The target is an HNH endonuclease signature motif containing protein from Nocardioides.

Target sequence: MRVTKVIDLNQPVSVDRYEVGARMALRATLREPTCVFPWCSRPARQCDKDHCTPYAEGGGTCDHNLAPLCRRHHRLKTHTAWTYERLPLDIGWRWTDPHGMRYLRDHHGTRPLSMTTFPERPPLEAA

Starting binder sequence: QRELLEIFSSPEFREYLERNFSKILANSFLDYVEYTKKRAEDEQDIEELWNFFIDLREFHLRNR

Computed backbone of the complex, before any changes:
């Protein structure tokens, strides 16, 4: 049994493996108090810690790539085309659902994002 | 609460959504209704669905 000091949250932690250990799980809980899925308020201590960018796609097991998702939303993300990403500067989280709708989740809550906020313009029938 | 799920799952509500919202918004909400029917564990999960609908309606009104 070993006692490990808690590291300053402003100093990022990363490990060279897939598994999220207790230290990184605690840090993720302290950074994000709830599940980061839109409209969800499940406490982060009750959440799985998910790789925002999947490990198989090169996402590290590191503080900035881990987010709390409750079991229900973790399963949703795993089994559907829902995806999400952390926005820079701790602005929040951008979610994309299977139909292309996007949502901002931040410390104020959740709001849908306008399609005109993104450069999505399918060609009007180019022949 | 559970009555809300039944309303959101009804054919009448589907027709309402398809007449009054964009196809993308309607499909996004209806898919989440189905997920909630299968996976909701308590009243909080149903409240989440109501908040989703309210936010989508507000978004639609702001963006036509």
């Amino acid at each position: 049994m070993r006692v490990t000091k808690v590291i300053d949250l402003n100093q990022p932690v990363s490990v060279d493996r897939y598994e999220v250990g207790a230290r990184m799980a605690l840090r993720a809980t302290l950074r994000e108090p709830t599940c980061v899925f839109p409209w969800c308020s499940r406490p982060a201590r009750q959440c799985d810690k998910d790789h925002c960018t999947p490990y198989a796609e090169g996402g590290g097991t590191c503080d900035h790539n881990l987010a709390p998702l409750c079991r229900r939303h973790h399963r949703l993300k795993t089994h559907t085309a829902w995806t999400y990403e952390r926005l820079p500067l701790d602005i929040g989280w951008r979610w994309t659902d299977p139909h292309g709708m996007r949502y901002l989740r931040d410390h104020h809550g959740t709001r849908p994002l306008s399609m005109t906020t993104f450069p999505e313009r399918p060609p009007l029938e180019a022949a | 609460q559970r009555e809300l799920l039944e309303i959101f799952s009804s054919p009448e509500f589907r027709e309402y959504l398809e007449r009054n919202f964009s196809k993308i918004l309607a499909n996004s909400f209806l898919d989440y209704v189905e997920y909630t029917k299968k996976r909701a564990e308590d009243e909080q999960d149903i409240e989440e669905l109501w908040n989703f609908f309210i936010d989508l309606r507000e978004f639609h009104l702001r963006n036509r």

The structures and outcomes described here are predictions from a structural model and have not been verified by experiment.

The first round changed N to A at position 27 of the binder, and predicted affinity matched that of the starting design, which remained the reference. N27, in helix 3, had rested against target H99, and alanine kept that contact, so the amide appeared dispensable. Binder Y32 lost its contact with target L76 at no evident cost.

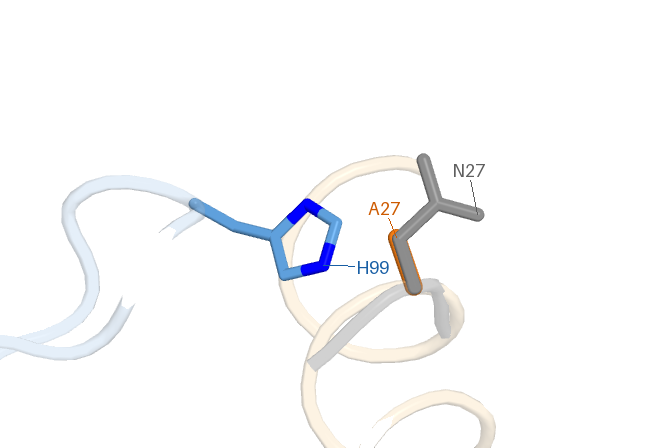
N to A at position 27 beside target H99, with the old side chain in gray, the new one in orange and target residues in blue. Only one of the repeated predictions is pictured each time, with dashes for its possible hydrogen bonds; a bond that most other predictions lack is treated as absent in the text.

For the variant with L to I at position 25 and I to R at position 54, predicted affinity rose, and it became the reference. In helix 3, L25 had leaned on target M101, which isoleucine only grazed. Position 54, in helix 4, made no lasting target contact with either side chain, and binder Q44 stopped touching target R42. These contacts did not explain the gain, and neither mutation could be credited alone.

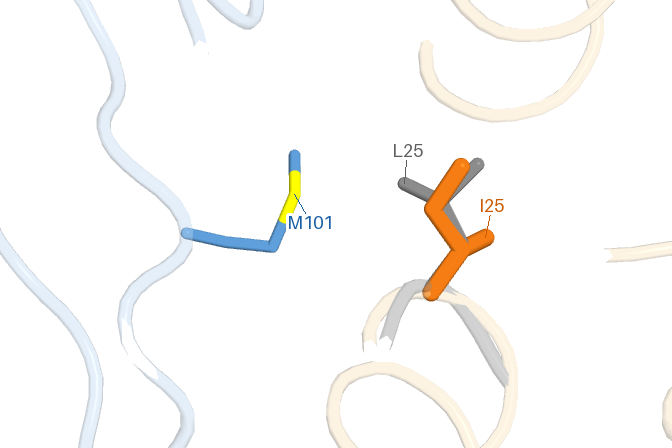
L to I at position 25, with target M101.

Next, E to K at position 41 and E to R at position 48 were evaluated together, and the prediction was strongly unfavorable. The model could no longer place the binder reliably. In the reference, loop residue E41 brushed target R42, while E48, in helix 4, lay against target W39 and formed a salt bridge with target R72. Turning two acids into bases beside these arginines probably replaced attraction with repulsion, though each mutation's share was unknown.

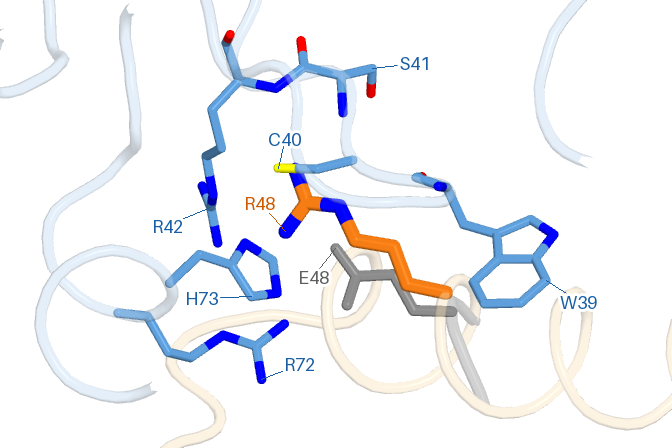
E to R at position 48, laid onto the earlier design's pose, with target W39, R42, R72 and H73.

The variant with Y to F at position 32 was predicted to be a weaker binder than the reference. Y32, in helix 3, had touched target F37 and L76 and hydrogen-bonded to target R72 and H73. Phenylalanine, lacking the hydroxyl, kept only the F37 contact. Binder Y35 and T36 gained hydrogen bonds, but binder R39 and E48 lost packing. The site seemed to need a ring that also carried a well-placed polar group.

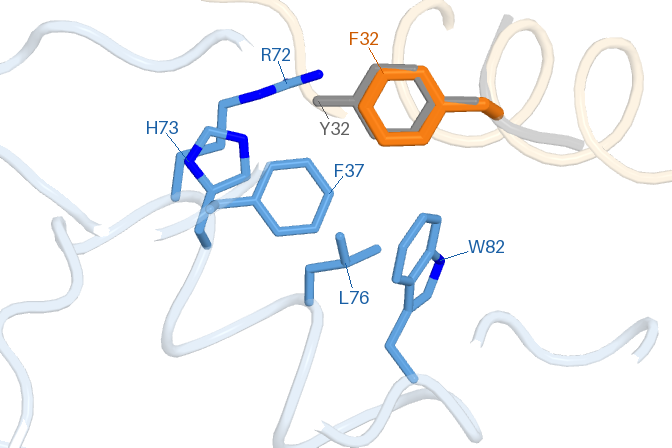
Y to F at position 32, with target F37, R72, H73 and L76.

With F to M at position 52, modelled affinity increased, and this variant became the reference. The phenylalanine in helix 4 had touched target W39 and Y103, whereas methionine touched only W39. A flexible hydrophobic chain may have fitted against the tryptophan more comfortably than a rigid ring, although the contacts alone did not show why the design improved.

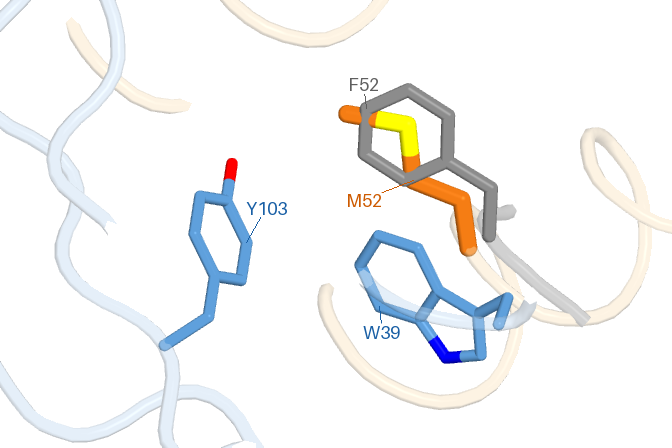
F to M at position 52, with target W39 and Y103.

For R to E at position 39, predicted affinity stayed level, and the reference was kept. R39, in helix 3, had lain against target R72 with its positive charge close to target R75. Glutamate gave up the R72 contact and formed a salt bridge with R75. Meanwhile, binder I24 lost touch with target H99 and M115, and binder F59 with M115. Those losses may have offset the better charge pairing.

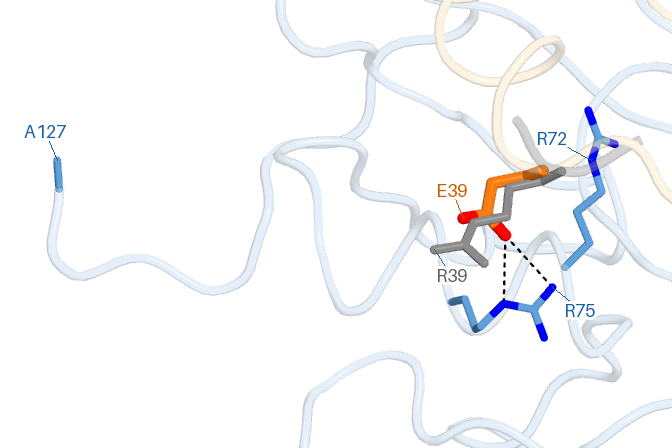
R to E at position 39, with target R72 and R75.

The following round combined Y to R at position 35 with F to Q at position 59, and the computed effect on binding was strongly unfavorable. No dependable complex emerged. Y35, in helix 3, had hydrogen-bonded to the backbone of target R72 and nestled against R72 and L76. F59, in helix 4, had covered target M101 and the stretch from P112 to M115. A positive charge beside R72 and a polar amide on that largely hydrophobic patch were both plausible causes.

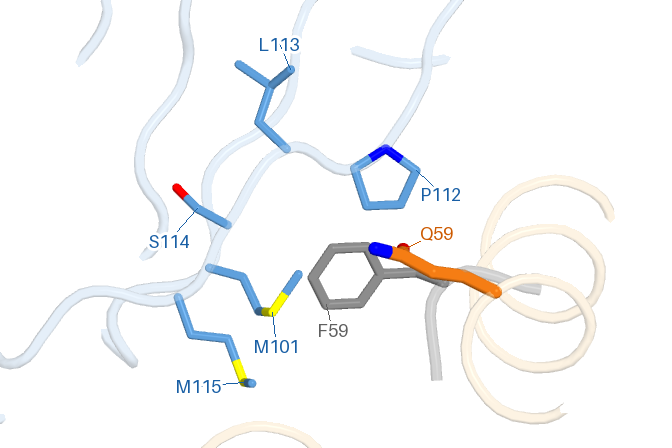
F to Q at position 59, laid onto the earlier design's pose, with target M101, P112, L113, S114 and M115.

A variant carrying N to L at position 27 and D to L at position 55 was predicted to bind much more weakly than the reference. L27 still touched target H99. In helix 4, L55 lost the aspartate's hydrogen bond to target W39, kept target P112 and reached target T110. Binder N51 also left W39, and binder F59 left target S114. A leucine may have disturbed how the helices sat, but the pair could not show which was responsible.

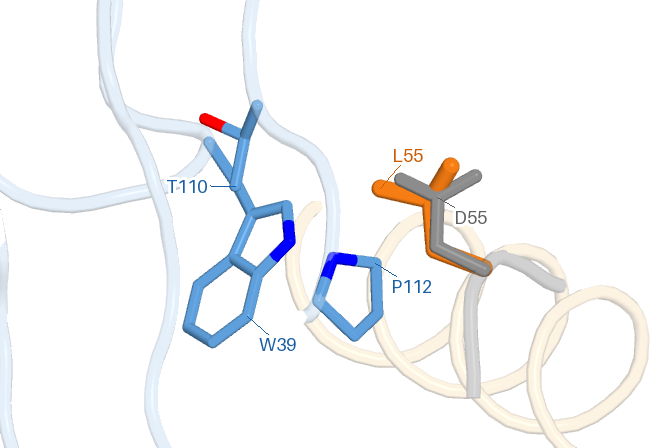
D to L at position 55, with target W39, T110 and P112.

With D to Q at position 31 and D to Y at position 45, predicted affinity decreased sharply, and the binder's placement became uncertain. D31, in helix 3, had hydrogen-bonded to target H99 and touched H99 and L124. D45, in helix 4, had formed salt bridges with target R42 and R72. Removing an acid that served both arginines was a likely cause, though the change at position 31 could also have contributed.

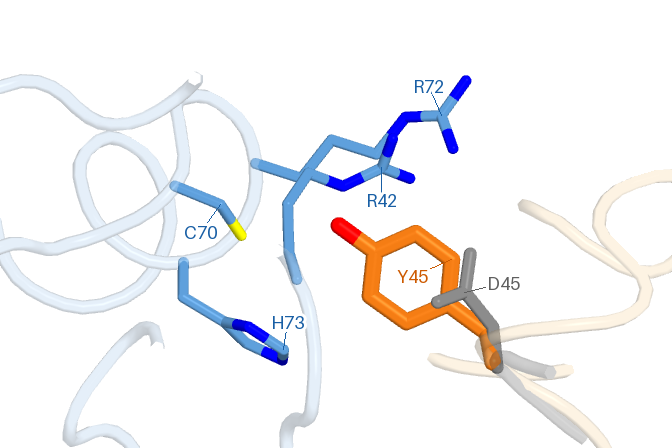
D to Y at position 45, with target R42, R72 and H73.

For Y to W at position 32 together with D to S at position 45, computed affinity fell steeply. Tryptophan kept target F37 and reached target P38 and W82, but lost the tyrosine's L76 contact and its hydrogen bonds to R72 and H73. Serine offered a hydrogen bond to target R72 in place of the aspartate's salt bridges. The added hydrophobic contact apparently could not make up for the polar interactions lost across the two sites.

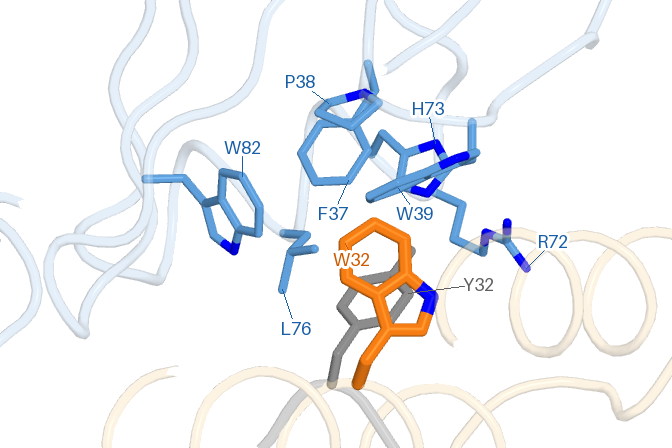
Y to W at position 32, with target F37, P38, R72, H73, L76 and W82.

When D to F at position 42 was evaluated, the prediction was neutral, and the mutation was not kept. This loop residue exchanged a salt bridge with target R42 for packing against it, a contact that suits an aromatic ring and an arginine. Binder L56 gained contact with target M101, while binder Q44 lost its hydrogen bond to target S41. The charge at position 42 therefore seemed replaceable.

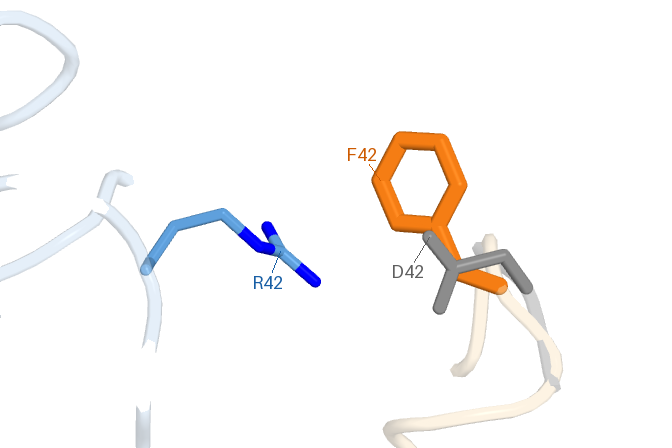
D to F at position 42, with target R42.

On its own, Y to W at position 32 gave a weaker predicted binder than the reference. The larger ring touched target F37, P38, W39 and W82 and hydrogen-bonded to target Y103, but again lost the links to R72, H73 and L76. Binder D42 and D45 lost their salt bridges to target R42, and binder R39 sat close to the like charge of target R72. Tryptophan probably shifted the surrounding polar network. The drop was smaller than with S45 present, suggesting that the serine had added a cost of its own.

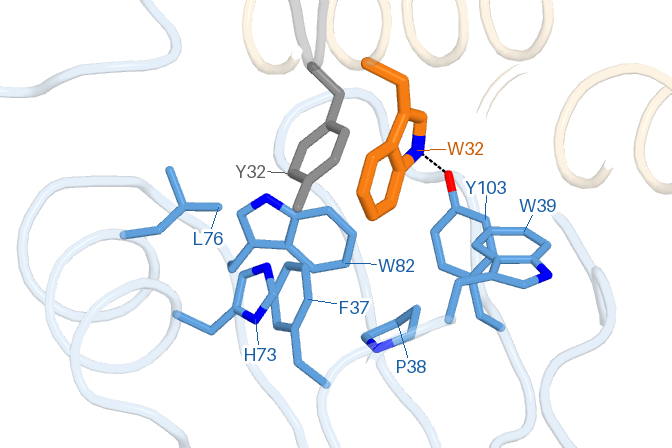
Y to W at position 32, with target F37, P38, W39, W82 and Y103.

With S to H at position 22, predicted affinity increased, and the variant became the reference. Serine, in a binder loop, had hardly reached target M115, whereas the histidine ring settled against it. Binder L56 also gained contact with target M101. Better coverage of these methionines was a plausible reason, with M115 the likelier contributor, since the L56 contact had appeared before without any improvement.

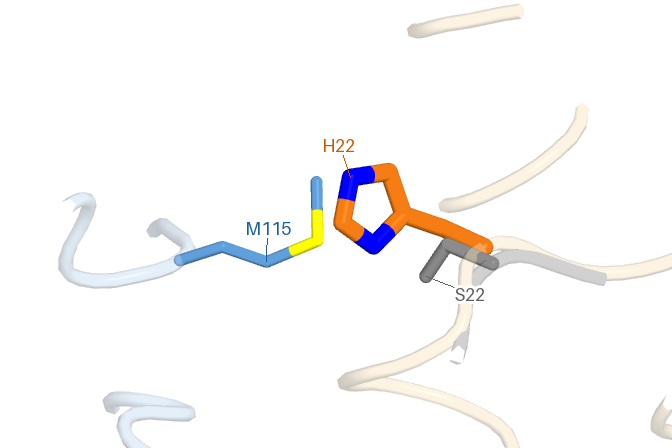
S to H at position 22, with target M115.

For E to S at position 15 with D to G at position 55, modelled affinity stayed level, and the reference was unchanged. Position 15, in helix 2, had no persistent target contact before or after. Glycine lost the hydrogen bond to target W39 and only skimmed W39 and P112, while binder Q44 gained contact with target R42 and binder E48 a hydrogen bond to target H73. The D55 hydrogen bond thus looked dispensable here, so its loss alone was unlikely to explain the earlier result with the two leucines.

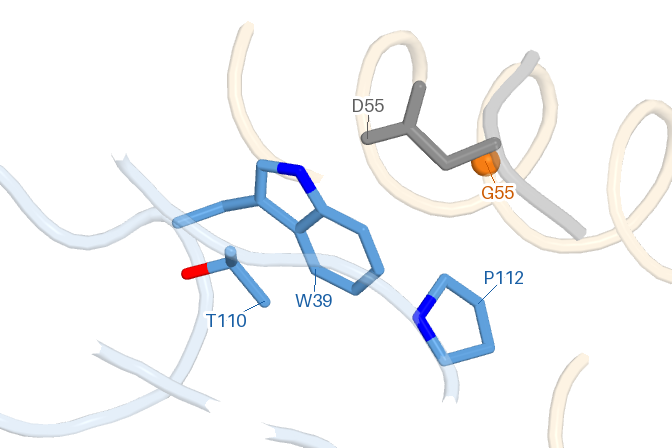
D to G at position 55, with target W39, T110 and P112.

The mutation E to F at position 48 was then evaluated, and its predicted effect was strongly unfavorable. Phenylalanine spread across target F37, P38, W39 and H73 but could not form the salt bridge to target R72. Binder Y32 and T36 gained hydrogen bonds to R72, and binder R39 lost contact with it. Together with the earlier charge reversal, this suggested that an acid here mattered more than broader packing.

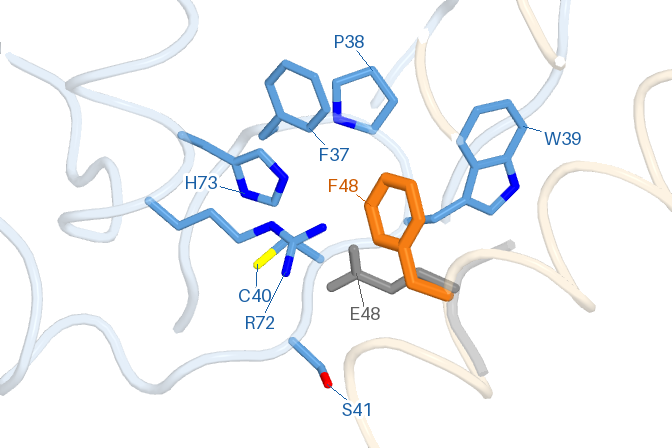
E to F at position 48, with target F37, P38, W39, R72 and H73.

The variant with A to F at position 40 was predicted to bind about as well as the reference and was not kept. Neither side chain at this loop position made sustained target contact, so the ring probably had little to offer. Elsewhere, binder S28 gained contact with target M101, binder Y32 and T36 hydrogen-bonded to target R72, and binder R39 moved off it, with no net effect.

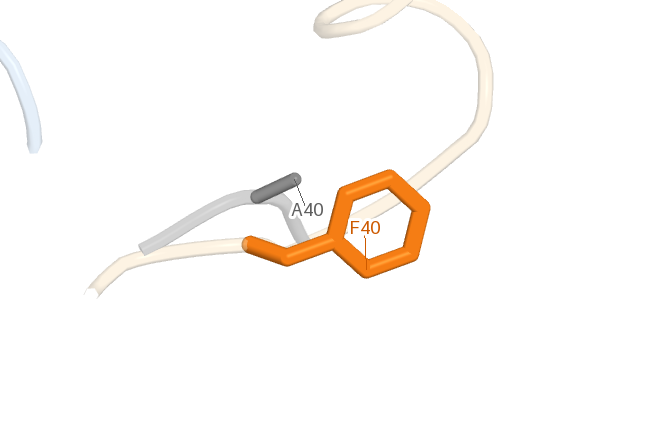
A to F at position 40, with no target residue close enough to be drawn.

The best design overall carried S to H at position 22, L to I at position 25, F to M at position 52 and I to R at position 54. It was predicted to bind far better than the starting design, with a confidently modelled interface.

Final binder sequence: QRELLEIFSSPEFREYLERNFHKIIANSFLDYVEYTKKRAEDEQDIEELWNMFRDLREFHLRNR

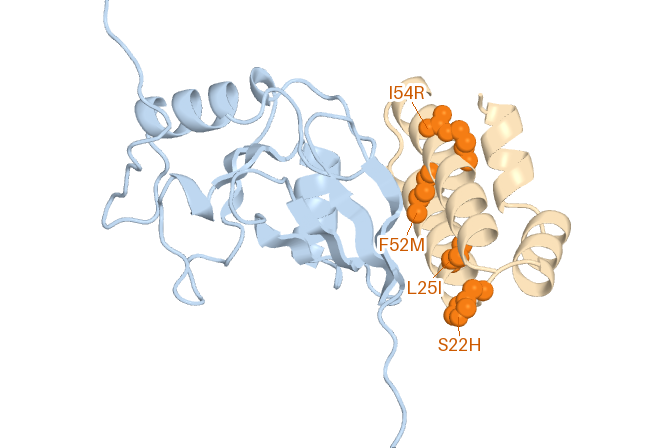
The final complex, with the target in pale blue, the binder in pale orange and side chains that differ from the start as orange spheres.

Against this target, the predictions favored acids facing the arginines: binder E48 paired with target R72 and, on less direct evidence, binder D45 with R42 and R72. They favored tyrosine at binder position 32, where it combined packing against target F37 and L76 with a hydrogen bond to H73. Methionine at binder position 52 suited target W39, and histidine at binder position 22 suited target M115. Binder Y35 against target R72 and L76, and binder F59 on the patch around P112 and M115, also appeared to carry the interface, though they were only changed together. Binder I25 and R54 were likewise supported only as a pair.

Binder positions 27, 39, 40, 42 and 55 each accepted at least one substitution. The predictions argued against phenylalanine or tryptophan at position 32, removing the acids at 45 and 48, placing leucines at both 27 and 55, and giving up the aromatic pair at 35 and 59. Near target R72, they favored keeping charge pairs and hydrogen bonds over adding a larger hydrophobic surface.